Reading the interface of a minibinder against an NTF2 family protein

The surface this binder covers combines greasy strand residues, the polar face of a helix and loops with exposed backbone. It belongs to a nuclear transport factor 2 family protein from Actinomycetota, possibly one domain of a longer chain.

Target sequence: MSVHDDLLELERAAWKAFSSDGDSAAAFYEQVLARHVLMLLPGGLVIDDRAQIVDSMRGAPWTSFELSNERVLQLTEGSAVGAYQATARRGKSDYTALFNSTYVREGDSWRLAVHQQTPV

Starting binder, 66 residues: RRELYEGVKAAKKAGKSPRPELREFYAEDYNSPDADEEIDELEEALAEAENEREIKIALFSYLYRA

This is the structural model for those sequences.
Amino acid sequence: MSVHDDLLELERAAWKAFSSDGDSAAAFYEQVLARHVLMLLPGGLVIDDRAQIVDSMRGAPWTSFELSNERVLQLTEGSAVGAYQATARRGKSDYTALFNSTYVREGDSWRLAVHQQTPV
Amino acid sequence: RRELYEGVKAAKKAGKSPRPELREFYAEDYNSPDADEEIDELEEALAEAENEREIKIALFSYLYRA
Repeated sequence: MSVHDDLLELERAAWKAFSSDGDSAAAFYEQVLARHVLMLLPGGLVIDDRAQIVDSMRGAPWTSFELSNERVLQLTEGSAVGAYQATARRGKSDYTALFNSTYVREGDSWRLAVHQQTPV
Repeated sequence: RRELYEGVKAAKKAGKSPRPELREFYAEDYNSPDADEEIDELEEALAEAENEREIKIALFSYLYRA
């Protein structure tokens, strides 16, 4: 399976987890986050603590999501970026953003090192 | 325009509700100008937040959990 398919499979699995209860979302990030991680979130929110990120997964799940315009940019043998647009819905809210998920190899696994959301 | 995180911190430090900042964000970034119930829930979580770490957890979990 290509790096392209691997990263997008991870991102779709992530979105399934974010659309599930908080324990499922937290468990997913426990396994997927890199040793060193940086999240750049809308509204000036920056988080670089793995435990804080995992704790943040306990919110309400999205009720639906749709990914589009998926692309992968492989930077090195051990680093690659998955990027796409996502629309996520919960209650009356409809959140659309461009996503950057930068993965690095840690052993035999791709691990999420940088995550950025840019609302559209 | 002040970023959402800084606006929420400033409001809490002043003993004021961050609701104006939240309403603007939901209208502009969530495409949801009538999201009062969701804003109520986030505002309650923010009222319980006692430090920057807890403010960030509340914002990430309610707005960007992805």

Nothing here is tested at the bench: structures and effects on binding all come from a model. Each variant makes one change to the binder and is compared with the template, the best design up to that point.

1. Does predicted binding rise after R65S? Result: No, it falls sharply. In the binder's tail, R65 hydrogen-bonds to the target backbone at F18, S20, D21, M57, G59 and A60. Serine finds target S56 and R90 instead, and binder A66 also loses contacts. A short side chain probably cannot replace arginine's reach and spread of donors.

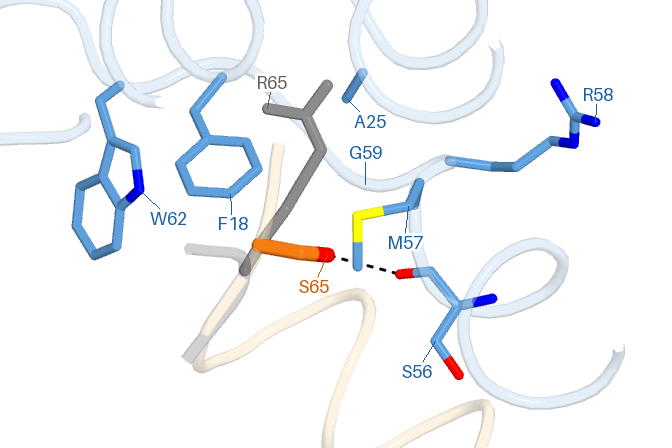
R65S near target F18, M57 and G59, with the old side chain gray, the new one orange and target residues blue. These views use one predicted model apiece and draw its polar contacts as dashes; some don't hold up in repeat predictions, and the text doesn't count them.

2. Is F60H predicted to strengthen or weaken binding? Result: Strengthen it, so this variant becomes the template. On the binder's fourth helix, F60 lies against target M39, L41, I47, S56 and M57. Histidine keeps all but M39 and hydrogen-bonds to S56, while binder S61 gains bonds to the target backbone. A polar ring seems to suit this greasy patch with a hydroxyl at its edge.

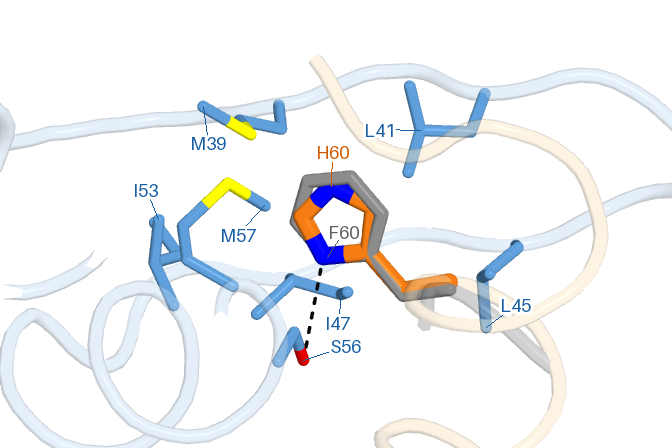
F60H among target L41, I47, S56 and M57.

3. Is R53Q bad news for binding? Result: Yes, predicted binding suffers badly. R53, earlier on the same helix, rests against target Q52 and forms a salt bridge with target D55. Neutral glutamine keeps only the Q52 contact, which suggests that the charge pairing matters.

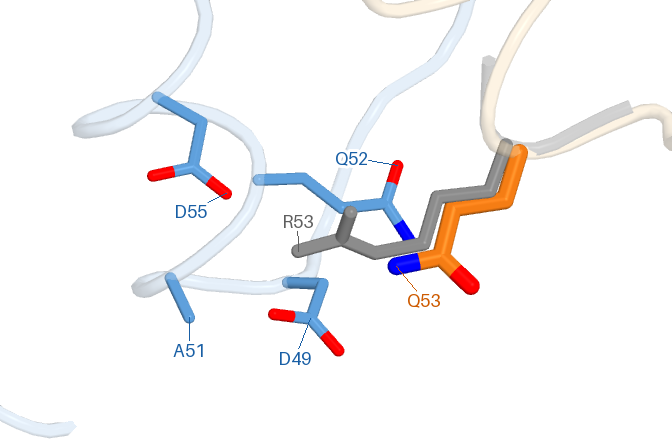
R53Q beside target Q52 and D55.

4. Would H60K be expected to raise or lower binding relative to the template? Result: Lower it, most likely. Lysine preserves histidine's hydrogen bond to target S56 and trades the M57 contact for M39. That bond alone is evidently not enough; a flexible, charged chain may sit less comfortably than a ring among hydrophobic residues.

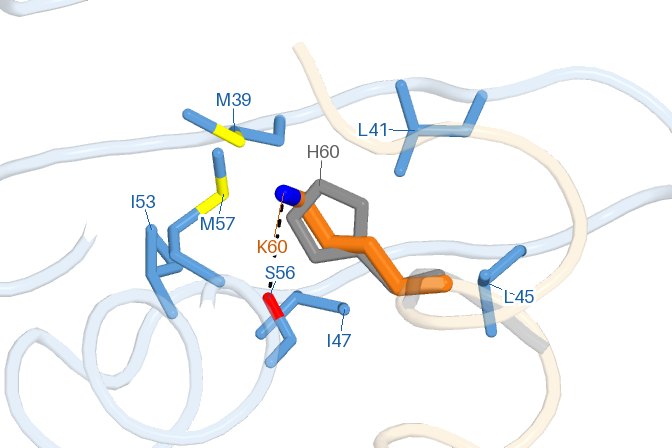
H60K among target M39, L41, S56 and M57.

5. What is the expected outcome of D34Q? Result: Probably improved binding, and the change joins F60H in the template. D34, in a binder loop, forms a salt bridge with target K92. Glutamine only grazes that lysine, while binder A35 settles against it. The contacts do not readily explain the gain, but this salt bridge appears dispensable.

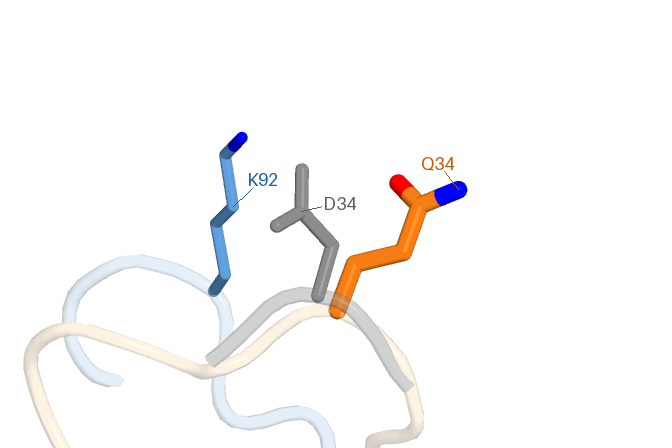
D34Q next to target K92.

6. Does predicted binding go up with Y5F? Result: No, it stays about flat, and the template keeps tyrosine. In the binder's first helix, either residue leans on target L45 and makes a backbone hydrogen bond with target G43. Neither interaction needs the hydroxyl, which likely explains the tie.

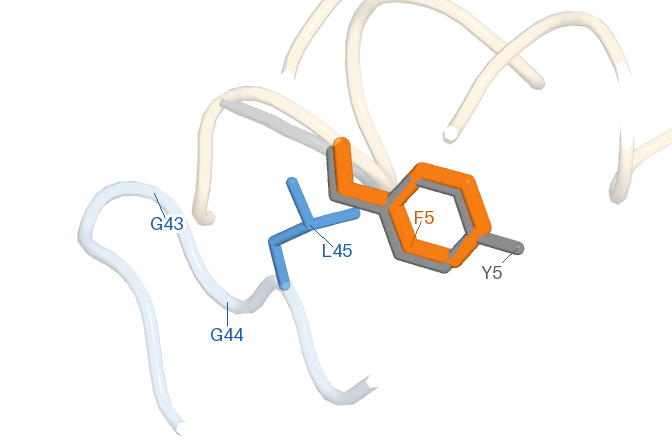
Y5F beside target G43, G44 and L45.

7. Is K56Y predicted to make binding stronger or weaker? Result: Much weaker. K56, on the fourth helix, lies along target L45 and hydrogen-bonds to the backbone of target V46. With tyrosine, the model cannot place the binder reliably, so there are no new contacts to interpret. A bulky ring may be a poor substitute for lysine's slender chain and amine.

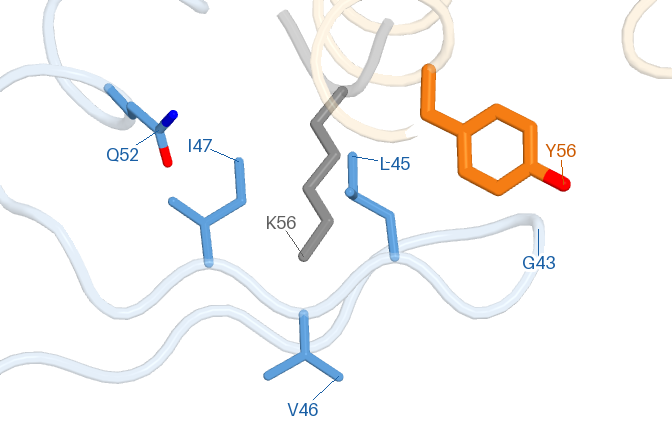
K56Y near target L45, V46 and I47.

8. Does A66S spell trouble for binding? Result: Yes, predicted binding drops. The binder's terminal alanine nestles against target W15 and F18. Serine stays there and adds a hydrogen bond to target Q117, but binder Y64 loses its backbone bond to that same residue. The hydroxyl may simply compete for a partner while making an aromatic corner more polar.

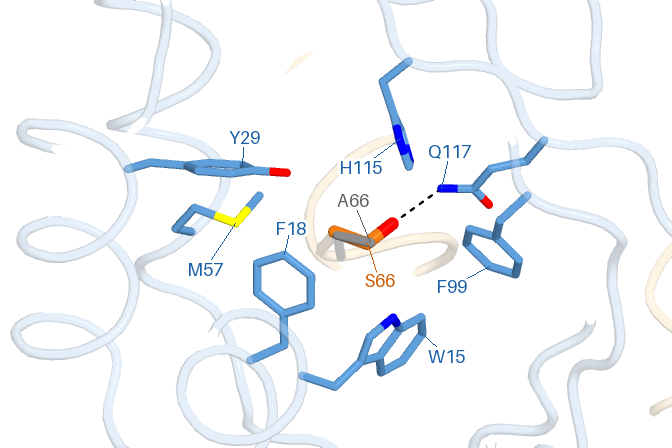
A66S near target W15, F18 and Q117.

9. Should E38K raise or lower binding, going by the model? Result: Lower it, most likely. From the binder's third helix, E38 touches target G91 and K92 and hydrogen-bonds to the K92 backbone. Lysine loses that bond and moves against target R90 and S93. Adding positive charge to an already basic loop is a plausible cost.

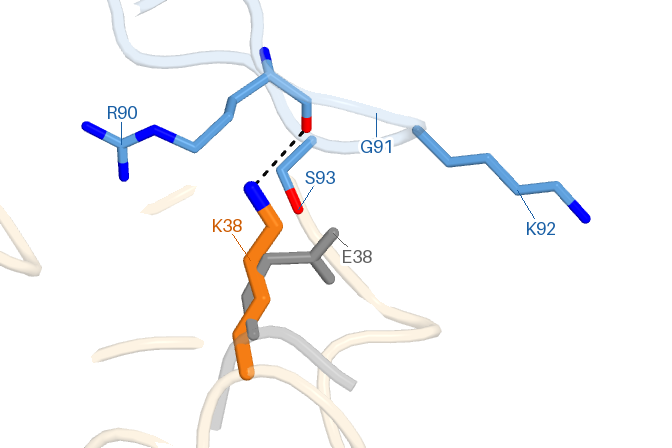
E38K beside target R90, G91, K92 and S93.

10. What is D29A expected to do to binding? Result: Probably diminish it. D29, on the second helix, only brushes target P119, and alanine is just as loosely in touch with target Y95. Binder A35 and E38 both lose their packing with target K92, so the effect may be indirect; position 29's own contacts do not explain it.

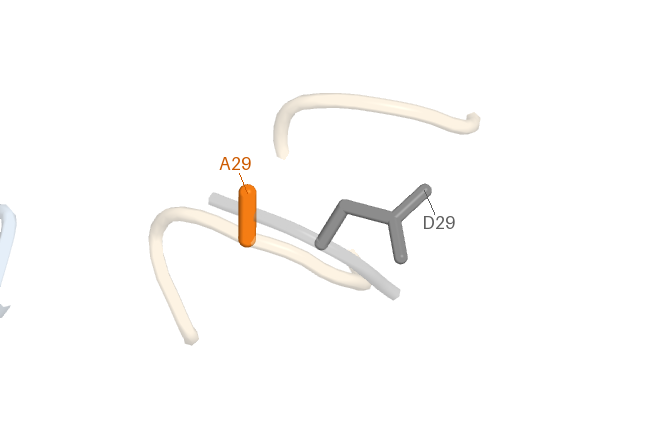
D29A, with no target residue close enough to be drawn.

11. Does A35R lift predicted binding? Result: No, it falls. The small loop residue A35 sits against target K92. Arginine hydrogen-bonds to target S93 instead, and binder E38 also moves to S93, giving up G91 and K92. As with E38K, a new positive charge near this loop seems unwelcome, though bulk could also contribute.

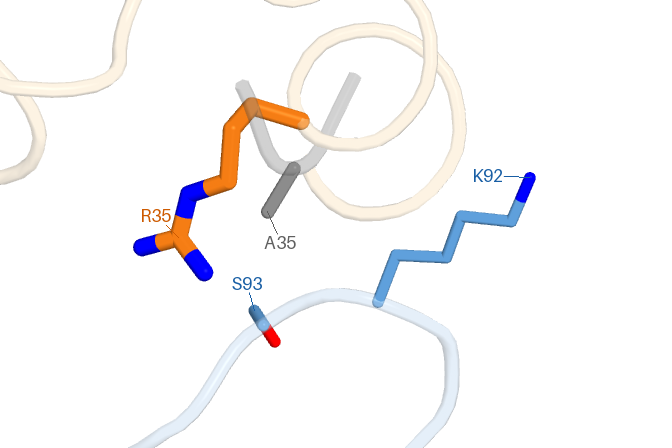
A35R beside target K92 and S93.

12. Is K56A predicted to tighten or loosen binding? Result: Loosen it considerably. Alanine still touches target L45 but loses lysine's hydrogen bond to the V46 backbone. The binder shifts on the target, and its E3 and L4 give up contacts with the target's G43–G44 loop. With both a larger and a smaller replacement faring poorly, lysine appears to help hold the binder in position.

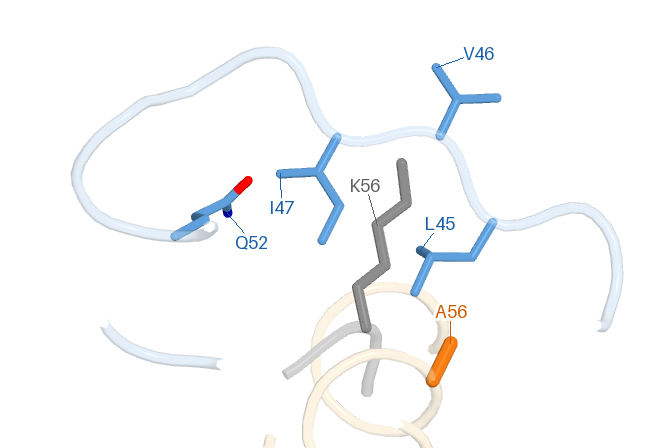
K56A near target L45, V46 and I47.

13. Is L59Y bad news at the interface? Result: Yes, predicted binding weakens. L59, on the fourth helix, hardly reaches target L45. Tyrosine presses against it and hydrogen-bonds to the target's P42 backbone, but binder E3 loses its contact with G43, and E38 its packing with G91 and K92. The larger ring may gain locally while unsettling the fit elsewhere.

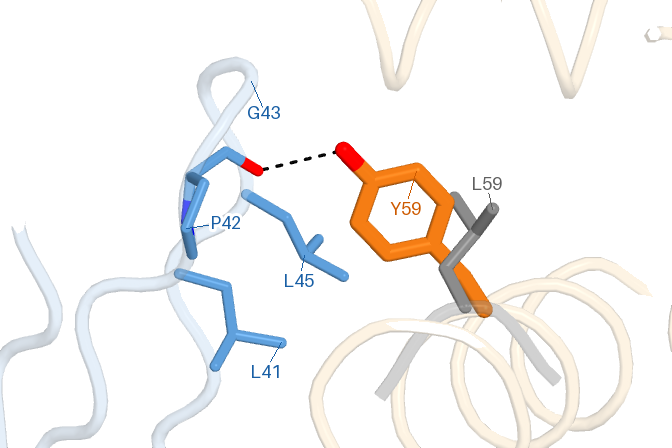
L59Y near target P42, G43 and L45.

14. Would L4D be expected to push binding above or below the template's? Result: Far below, most likely. In the first helix, L4 touches target G43 and shares a backbone hydrogen bond with it. Aspartate keeps the touch but not the bond, and binder E3 lets go of G43 and G44. Since the bond comes from the main chain, leucine's role may be to position this end of the binder.

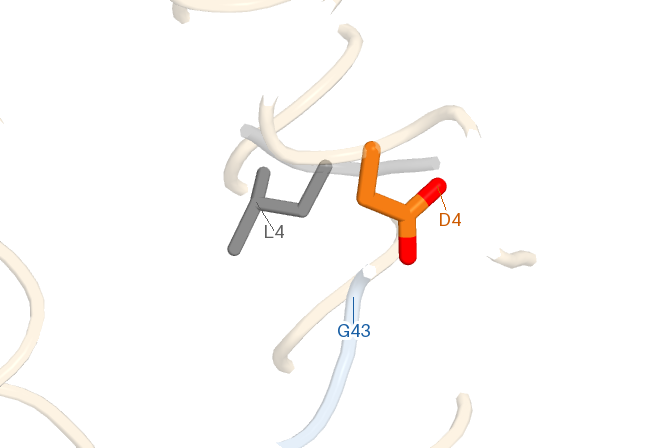
L4D next to target G43.

15. What outcome is expected for R53H? Result: Probably diminished binding. Histidine keeps arginine's contact with target Q52 and adds a hydrogen bond to it, but the salt bridge with target D55 disappears. That bond may explain why the drop is smaller than with glutamine, yet both variants point to a need for positive charge.

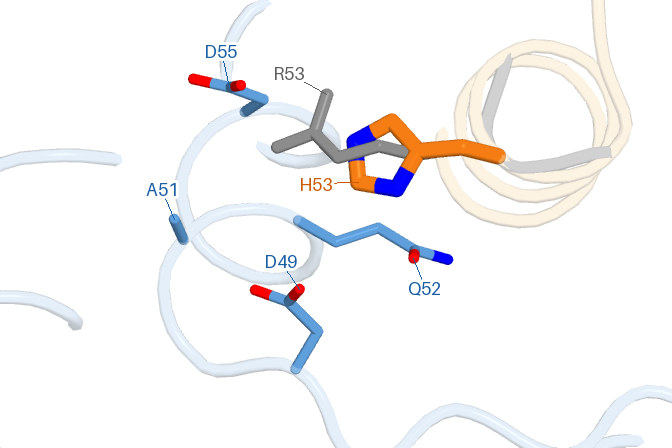
R53H beside target Q52 and D55.

16. Does predicted binding rise after Y64F? Result: Yes, it rises, and the template takes the change. In the binder's tail, Y64 lies among target L41, P42, L45 and Y95, its hydroxyl bonded to the P42 backbone. Phenylalanine drops that bond but keeps the packing and the backbone bond to target Q117. In such greasy surroundings, burying the hydroxyl may cost more than its bond repays.

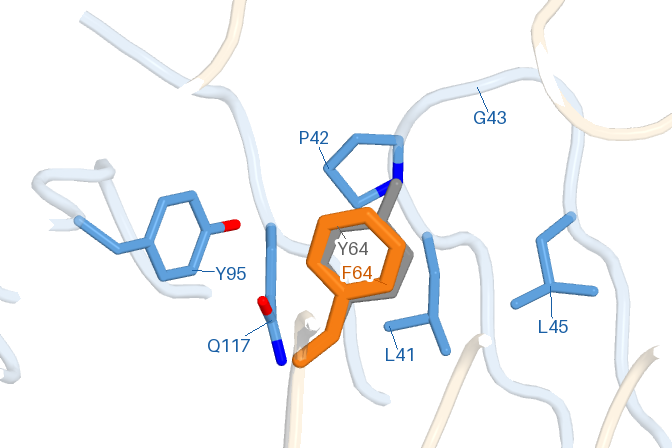
Y64F among target L41, P42, L45 and Y95.

The best design overall carries D34Q+F60H+Y64F. It is predicted to bind far better than the starting binder, with a confidently modelled interface.

Final sequence: RRELYEGVKAAKKAGKSPRPELREFYAEDYNSPQADEEIDELEEALAEAENEREIKIALHSYLFRA

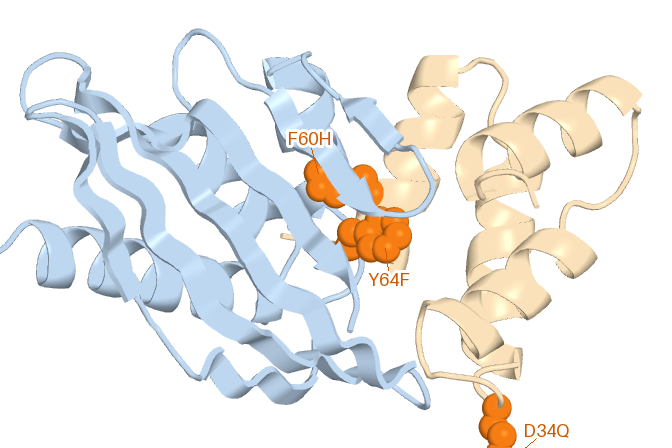
The final complex, with the target pale blue, the binder pale orange and side chains that differ from the start as orange spheres.

So what does this target want? The predictions favor a binder anchored by its fourth helix and tail. Three basic residues stand out: R53 pairing with target D55, K56 reaching the V46 backbone, and R65 bonding to the backbone around F18 and G59. Between them, the target's hydrophobic surface favors rings: histidine at binder position 60, where it can also bond to S56, and phenylalanine at 64. A small, nonpolar A66 suits target W15 and F18.

At the edges, the model prefers leucine to aspartate at binder position 4 and accepts tyrosine or phenylalanine at 5. Near the target's R90–K92 loop, it favors neutral Q34, small A35 and acidic E38, and D29 is worth keeping despite its slight contact. Avoid added positive charge by that loop, lysine at 60 and tyrosine at 59, and do not assume that an extra hydrogen bond means better predicted binding.